A minibinder against Clostridium flagellar protein FliJ

The target was the flagellar protein FliJ from Clostridium.

Target sequence: MKGFKFKLQKLLDIRMDKEEQCKVVFQTAQNEKKLTEDTLNNFKNQYVKYREPKREDSIIEKKIKNNYLNILNIRIRDTEVELKEKEEVVEERRIELITTQVERKTVEILKDKRKDEFIKMQDKLEQNFIDELALYSYIRKLERR

Starting binder sequence: SSKKEMIKILKKIIDYLEEFIDEYEEEIEDSDDEDSDEVEDLRWLIRELRKVQKVLRRAIKSL

Predicted starting complex, target first:
């Protein structure tokens, strides 16, 4: 690797940094979606728990439970809307990450291509120099005789 | 439905790759030396991203 310098290294570094930023943003979106899912599941579990009638409930207790069930229904519907919005954000962040990964990889392939070209050029120059030394040494042996 | 959602995703990826291509085309236009190695590298990157877009468009047609 000694002597090889990739002219677009700054571009590659920028793309690598952007990819890392997109990974963090995607993970954050996934975590926010998970929190909303847990909230929704908690509301649904509470609804199932309080939906079952008990024969021992007074008229007043039944009215309190029904009011709470109505509140839970509103919470569930609001949270389902929020979850759908979070799902859309996760999908958009996923697409952004994939696209950044494709771009970073494309620049890496170019770097590898240029590095291989540099190594082949260096090998050819070294071989030409060795060949010239061998020829020179052979000519000098002939001249002594 | 599932096919429609995958097509929508692939089209969005194509659009985002076009944004990178636009950035490279702008840098080429701003360059003082169209024959520089840097401009040639930028053109190579554009061609490779266009190849990826072509593969994605073929995938859409096969769905």
């Amino acid at each position: 690797m000694k002597g090889f310098k990739f002219k677009l290294q700054k571009l590659l570094d920028i793309r690598m940094d952007k990819e890392e930023q997109c990974k963090v943003v995607f993970q954050t979106a996934q975590n926010e979606k998970k929190l909303t899912e847990d909230t929704l599941n908690n509301f649904k579990n509470q609804y199932v728990k309080y939906r079952e009638p008990k024969r021992e409930d007074s008229i007043i207790e039944k009215k309190i439970k029904n009011n709470y069930l109505n509140i839970l229904n509103i919470r569930i519907r609001d949270t389902e809307v929020e979850l759908k919005e979070k799902e859309e954000v996760v999908e958009e962040r996923r697409i952004e990450l994939i696209t950044t990964q494709v771009e970073r990889k494309t620049v890496e392939i170019l770097k590898d291509k240029r590095k291989d070209e540099f190594i082949k050029m260096q090998d050819k120059l070294e071989q030409n120099f060795i060949d010239e030394l061998a020829l020179y040494s052979y000519i000098r042996k002939l001249e002594r005789r | 439905s599932s096919k429609k959602e995958m097509i929508k995703i692939l089209k969005k990826i194509i659009d985002y790759l076009e944004e990178f291509i636009d950035e490279y085309e702008e840098e080429i236009e701003d360059s003082d030396d169209e024959d520089s190695d840097e401009v040639e590298d930028l053109r190579w990157l554009i061609r490779e991203l266009r190849k990826v877009q072509k593969v994605l468009r073929r995938a859409i047609k096969s769905l």

All structures and effects on binding described here were computed, not measured.

The first step paired E38D and V52L, on the binder's second helix, and was predicted to compromise binding. The shorter Asp38 gave up target Leu8 and only grazed Lys7, while Leu52 kept little of valine's contact with target Val102. Binder Ile9 and Leu49 also lost contacts. Either edit could have been responsible, and the starting sequence remained the working design.

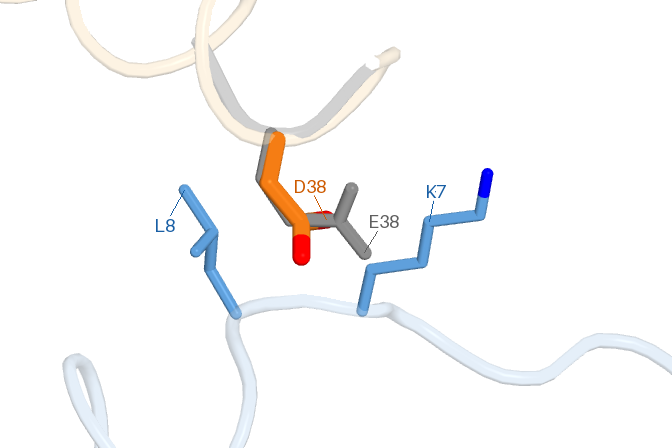
E38D beside target Lys7 and Leu8, with the old side chain gray, the new one orange and target residues blue. In every panel, a dashed line is a polar contact in that particular model; the text follows the consensus of the predictions, so the two can differ.

In the model, L45R on the second helix left the binder far worse at binding. Leu45 had rested against target Thr106, Val107 and Leu110, and with arginine no reliable arrangement emerged. Burying a charge against this uncharged patch was probably too costly.

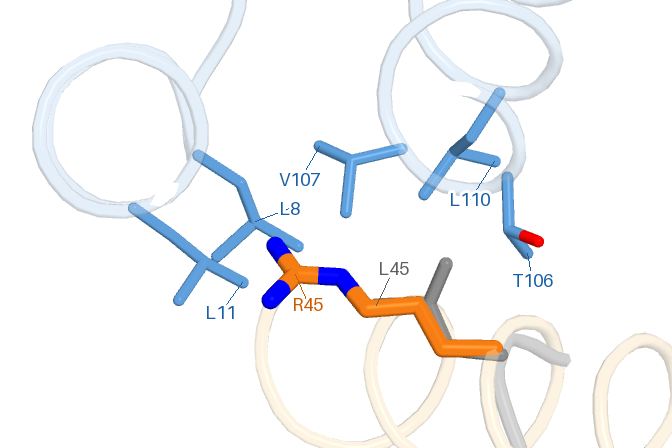
L45R laid onto the earlier pose, near target Thr106, Val107 and Leu110.

With D41N, also on the second helix, predicted affinity fell below that of the working design. Asn41 still lay against target Leu8 and Leu110, but the salt bridge to target Arg114 became a hydrogen bond. Because the two side chains are nearly the same shape, the result pointed to the value of the negative charge.

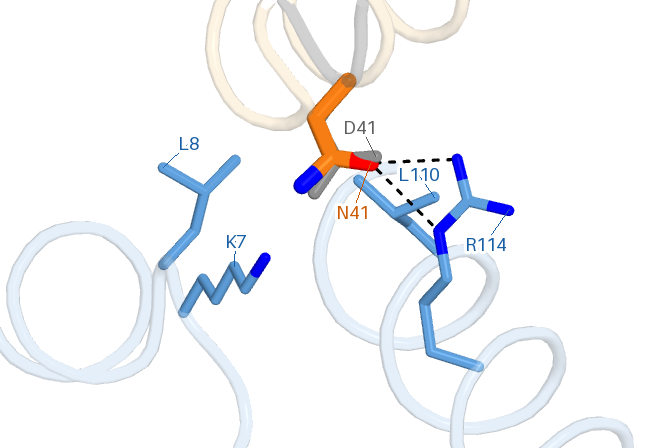
D41N with target Leu8, Leu110 and Arg114.

K12R, on the first helix, probably made no real difference to predicted affinity. Like lysine, arginine formed a salt bridge with target Glu92 and leaned on Ile95. One long, positive side chain seemed to serve as well as the other, and Lys12 stayed.

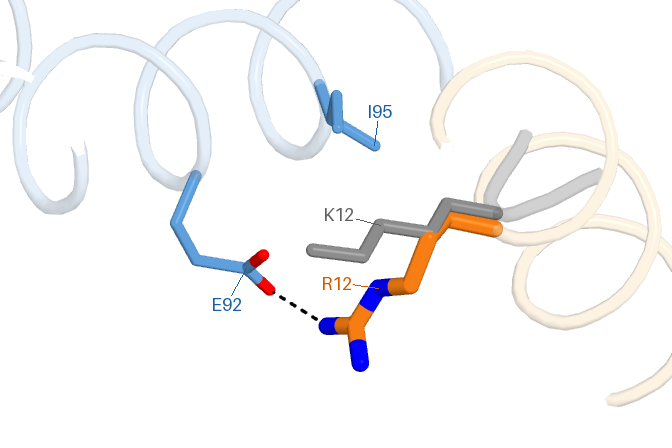
K12R with target Glu92 and Ile95.

Computationally, the binder carrying L17M and E48T bound comparably to the working design. On the first helix, Met17 kept target Val102 but let go of Thr99. On the second, Thr48 settled against target Thr106, which glutamate had only brushed, while binder Val52 lost its contact with Val102. Small gains and losses may have cancelled, and neither edit was kept.

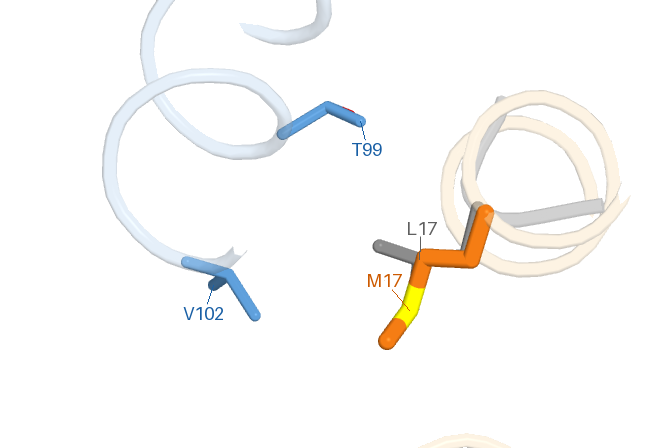
L17M with target Thr99 and Val102.

L49I, on the second helix, appeared neutral in the prediction and was not adopted. Leu49 had lain against target Thr106, whereas isoleucine, which branches nearer the backbone, merely skimmed target Glu103. That contact with Thr106 therefore seemed dispensable.

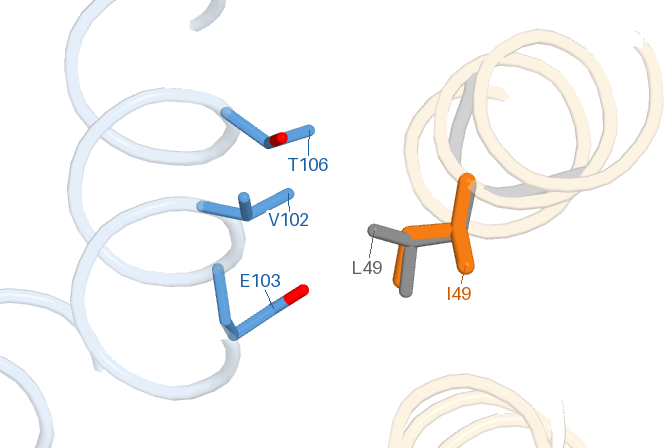
L49I with target Val102, Glu103 and Thr106.

D41L left the modelled binder far worse at binding the target. The complex was too uncertain for new contacts to be read. Leucine might have suited target Leu8 and Leu110, but it could not pair with Arg114. Losing even the hydrogen bond that asparagine had offered may explain the larger penalty.

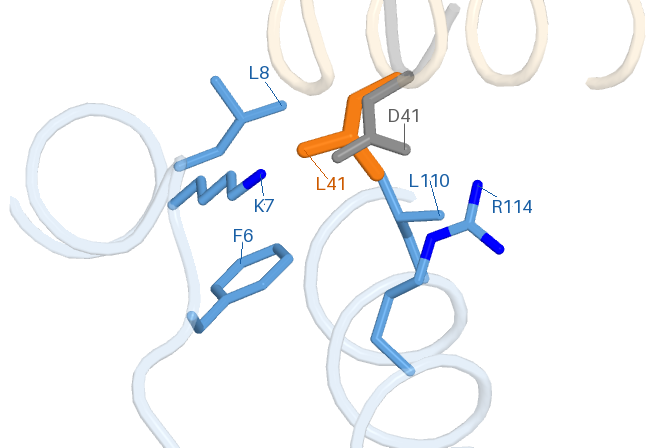
D41L laid onto the earlier pose, near target Leu8, Leu110 and Arg114.

With K12F and D41Y together, predicted affinity dropped sharply. Aromatic rings replaced the salt-bridge partners of target Glu92 and Arg114, and the binder could not be placed with confidence. The earlier losses at binder position 41 made D41Y the likelier cause, although K12F was not tested alone.

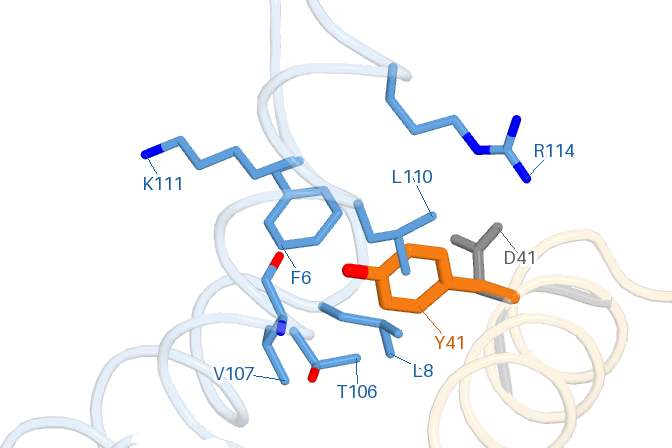
D41Y laid onto the earlier pose, near target Leu8, Leu110 and Arg114.

F20L with V52I read as a large loss in predicted affinity. On the first helix, Phe20 had spanned target Arg15, Thr99 and Glu103, but leucine reached only Glu103. Ile52 made glancing contact with target Val102 and Thr106. Binder Tyr24 also lost its hold on Glu103, and binder Leu49 on Thr106. Packing seemed to loosen along both helices, but the blame could not be divided between the edits.

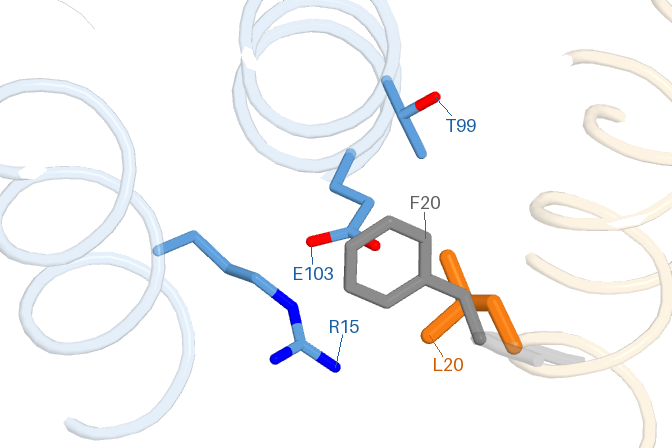
F20L with target Arg15, Thr99 and Glu103.

Computationally, the binder carrying L45H and L49M bound far less favorably than the working design. The two leucines had together covered target Thr106, Val107 and Leu110, and their replacements yielded no trustworthy complex. A polar histidine at position 45 plausibly suited this patch as poorly as arginine had, though methionine may have contributed.

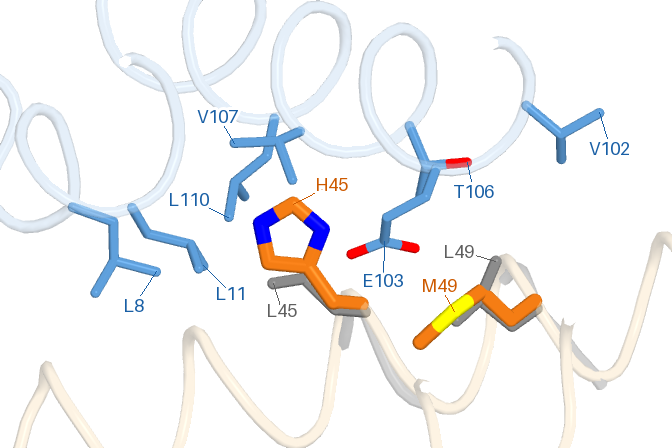
L45H and L49M laid onto the earlier pose, near target Thr106, Val107 and Leu110.

I9A and E23Q, both on the first helix, were predicted to be neutral as a pair. Ala9 retained target Ile95 but no longer reached Glu91, and Gln23 traded a salt bridge with target Arg15 for a faint touch. Neither lost contact seemed essential, and the working design stayed unchanged.

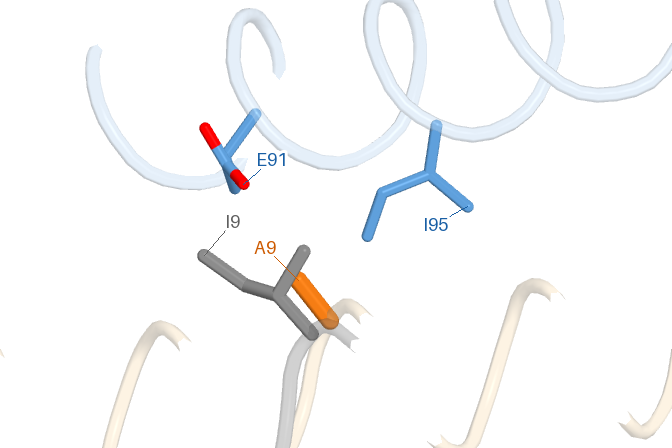
I9A with target Glu91 and Ile95.

In the model, E38M left the binder no better or worse at binding. Methionine lay against target Leu8 as glutamate had, suggesting that this contact depended on side-chain length more than on charge. Glu38 was retained.

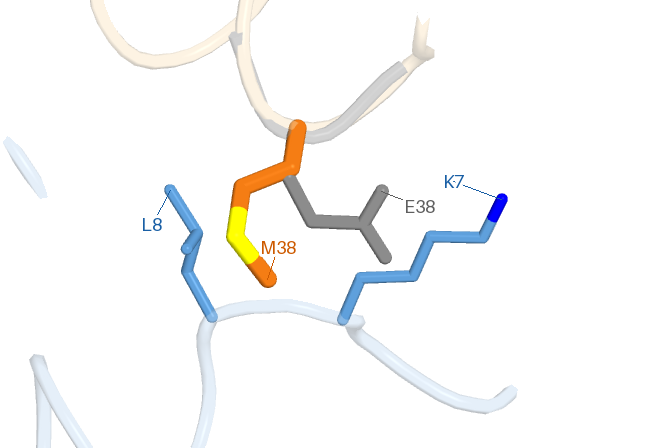
E38M with target Lys7 and Leu8.

With L17I and L49P, predicted affinity fell far below that of the working design. The leucines had touched target Thr99, Val102 and Thr106, but the variant had no dependable placement. Proline lacks a backbone amide hydrogen and probably disrupted the second helix at a site where isoleucine had been tolerated. A share for L17I could not be excluded.

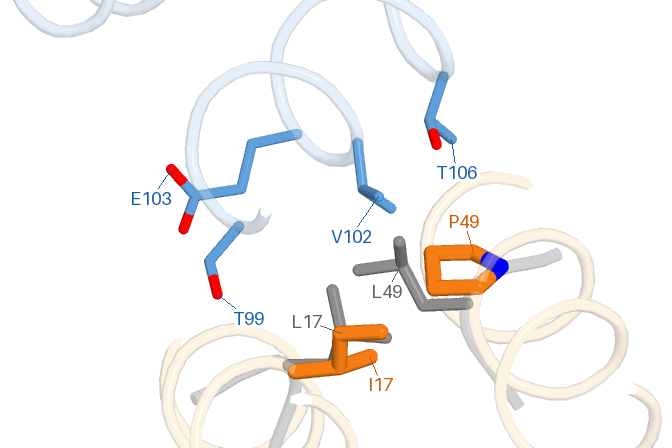
L49P and L17I with target Thr99, Val102, Glu103 and Thr106.

F20N with E23Q probably made no real difference to predicted affinity, and the pair was not kept. Asn20 hydrogen-bonded to target Arg15 and touched Glu103, while Gln23 scarcely reached Arg15. Binder Tyr16 lost target Glu96, and binder Tyr24 lost Glu103. The new hydrogen bond, which leucine could not have made, may have compensated for the missing ring.

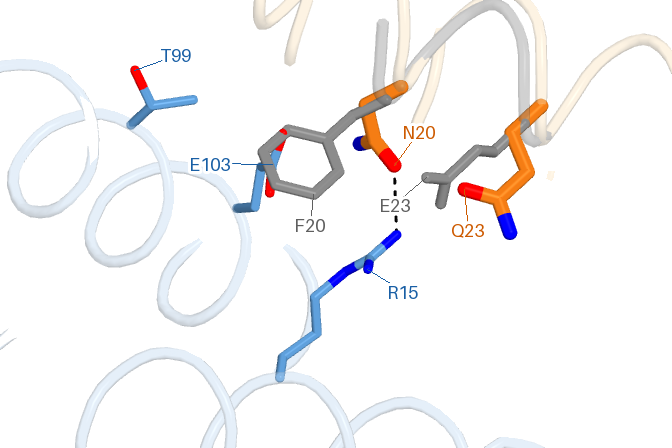
F20N and E23Q with target Arg15, Thr99 and Glu103.

Computationally, the binder carrying F20Y and L42Y bound more favorably, and it became the working design. Tyr20 preserved the ring's contacts with target Arg15, Thr99 and Glu103. On the second helix, Tyr42 reached target Leu8, where leucine had made no consistent contact, although binder Asp37 packed less against target Lys7. Extra cover for the hydrophobic Leu8 was a plausible source of the gain, but neither edit was tested alone.

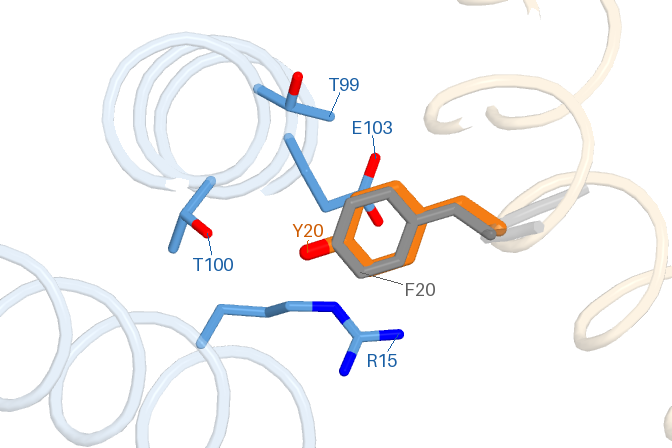
F20Y with target Arg15, Thr99 and Glu103.

Y20K and Y24D, a turn apart on the first helix, were predicted to compromise binding severely and were discarded. Lys20 formed a salt bridge with target Glu103, Asp24 formed one with target Arg15, and binder Tyr42 gained target Leu11. However, Tyr24's packing against Leu11 and Glu103 was gone, along with its hydrogen bonds and binder Glu23's bridge to Arg15. New charge pairs apparently could not replace two broad rings.

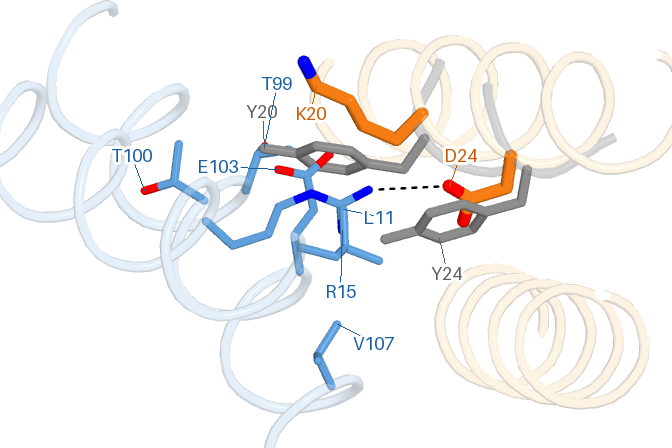
Y20K and Y24D with target Leu11, Arg15 and Glu103.

In the model, E48F left the binder better at binding, and it joined the working design. Where glutamate had hardly met target Thr106, phenylalanine lay against both Thr106 and Ile109. Elsewhere, binder Leu17 shifted from target Thr99 to Val102, binder Asp37 regained its packing against Lys7, and binder Tyr16 and Val52 lost contacts. The ring probably helped by covering nonpolar surface at Ile109, which the earlier threonine had not reached.

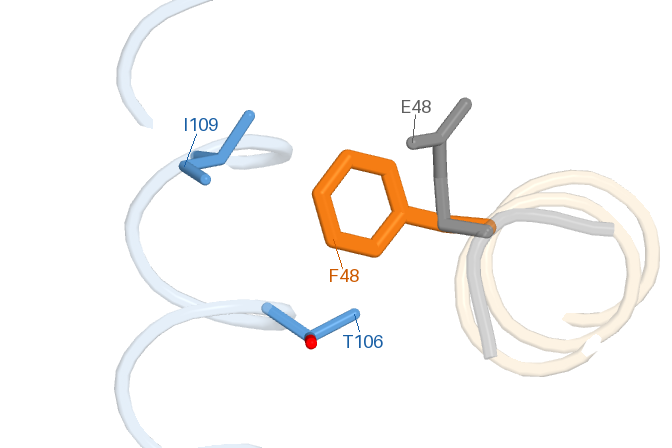
E48F with target Thr106 and Ile109.

With K12Q and Y20H, predicted affinity decreased, and both were set aside. Gln12 kept target Ile95 but lost the salt bridge to Glu92, and binder Tyr16 lost its hydrogen bond to the same residue. His20 hydrogen-bonded to target Arg15 and touched Glu103 but not Thr99. Binder Tyr24 stopped packing against Glu103 as Leu49 began to. Since the tolerated Asn20 had made contacts like those of histidine, the contacts did not settle the cause.

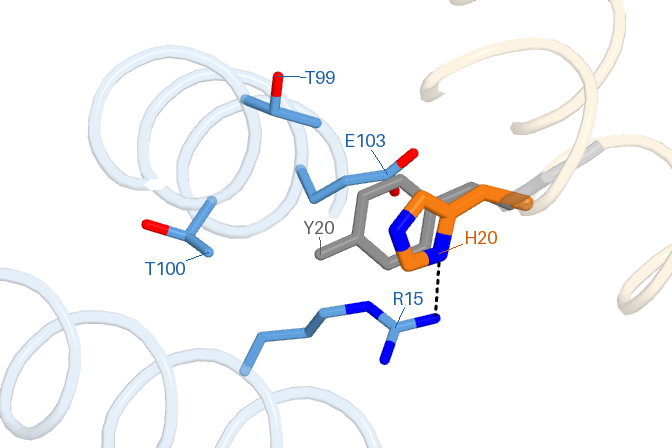
Y20H with target Arg15, Thr99 and Glu103.

I9A with Y16G, on the first helix, read as a gain in predicted affinity, and both were carried forward. Ala9 again kept only target Ile95. Tyr16 had hydrogen-bonded to target Glu92 and rested on Ile95 and Thr99, whereas glycine just grazed Thr99. Binder Ile13 now met target Ile98, while binder Tyr20 lost Thr99. Removing bulk may have let the helix settle differently, but the contacts did not clearly explain the gain. I9A had earlier belonged to a neutral pair, which hinted at Y16G without isolating it.

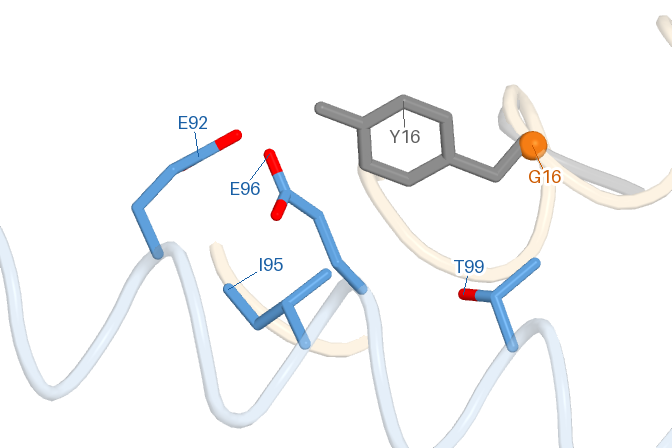
Y16G with target Glu92, Ile95 and Thr99.

The best design overall carried I9A, Y16G, F20Y, L42Y and E48F. It was predicted to bind far better than the starting design, with a confidently modelled interface.

Final binder sequence: SSKKEMIKALKKIIDGLEEYIDEYEEEIEDSDDEDSDEVEDYRWLIRFLRKVQKVLRRAIKSL

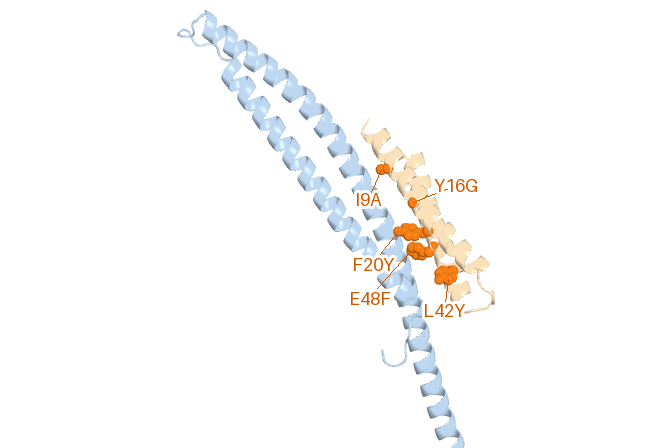
The final complex, with the target pale blue, the binder pale orange and side chains that differ from the start as orange spheres.

The predictions favored a binder whose second helix covered the target's nonpolar surface and supplied a well-placed negative charge. Binder Leu45 lay on target Thr106, Val107 and Leu110, while binder Asp41 paired with target Arg114. Aromatic binder residues surrounded them: Phe48 on Thr106 and Ile109, Tyr42 on Leu8, and the unedited Trp44 on Ile109, Leu110 and Lys113. On the first helix, the predictions favored Tyr20 and Tyr24 against target Arg15 and Glu103, together with small residues at binder positions 9 and 16. Binder positions 12, 23 and 38 tolerated some variation.

The clearest things to avoid, by these predictions, were removing the charge at binder position 41 and putting a charged or polar residue at 45. Paired edits also argued against proline within the second helix, charged replacements for both rings at 20 and 24, and, less certainly, leucine or histidine at 20 and side chains larger than valine at 52.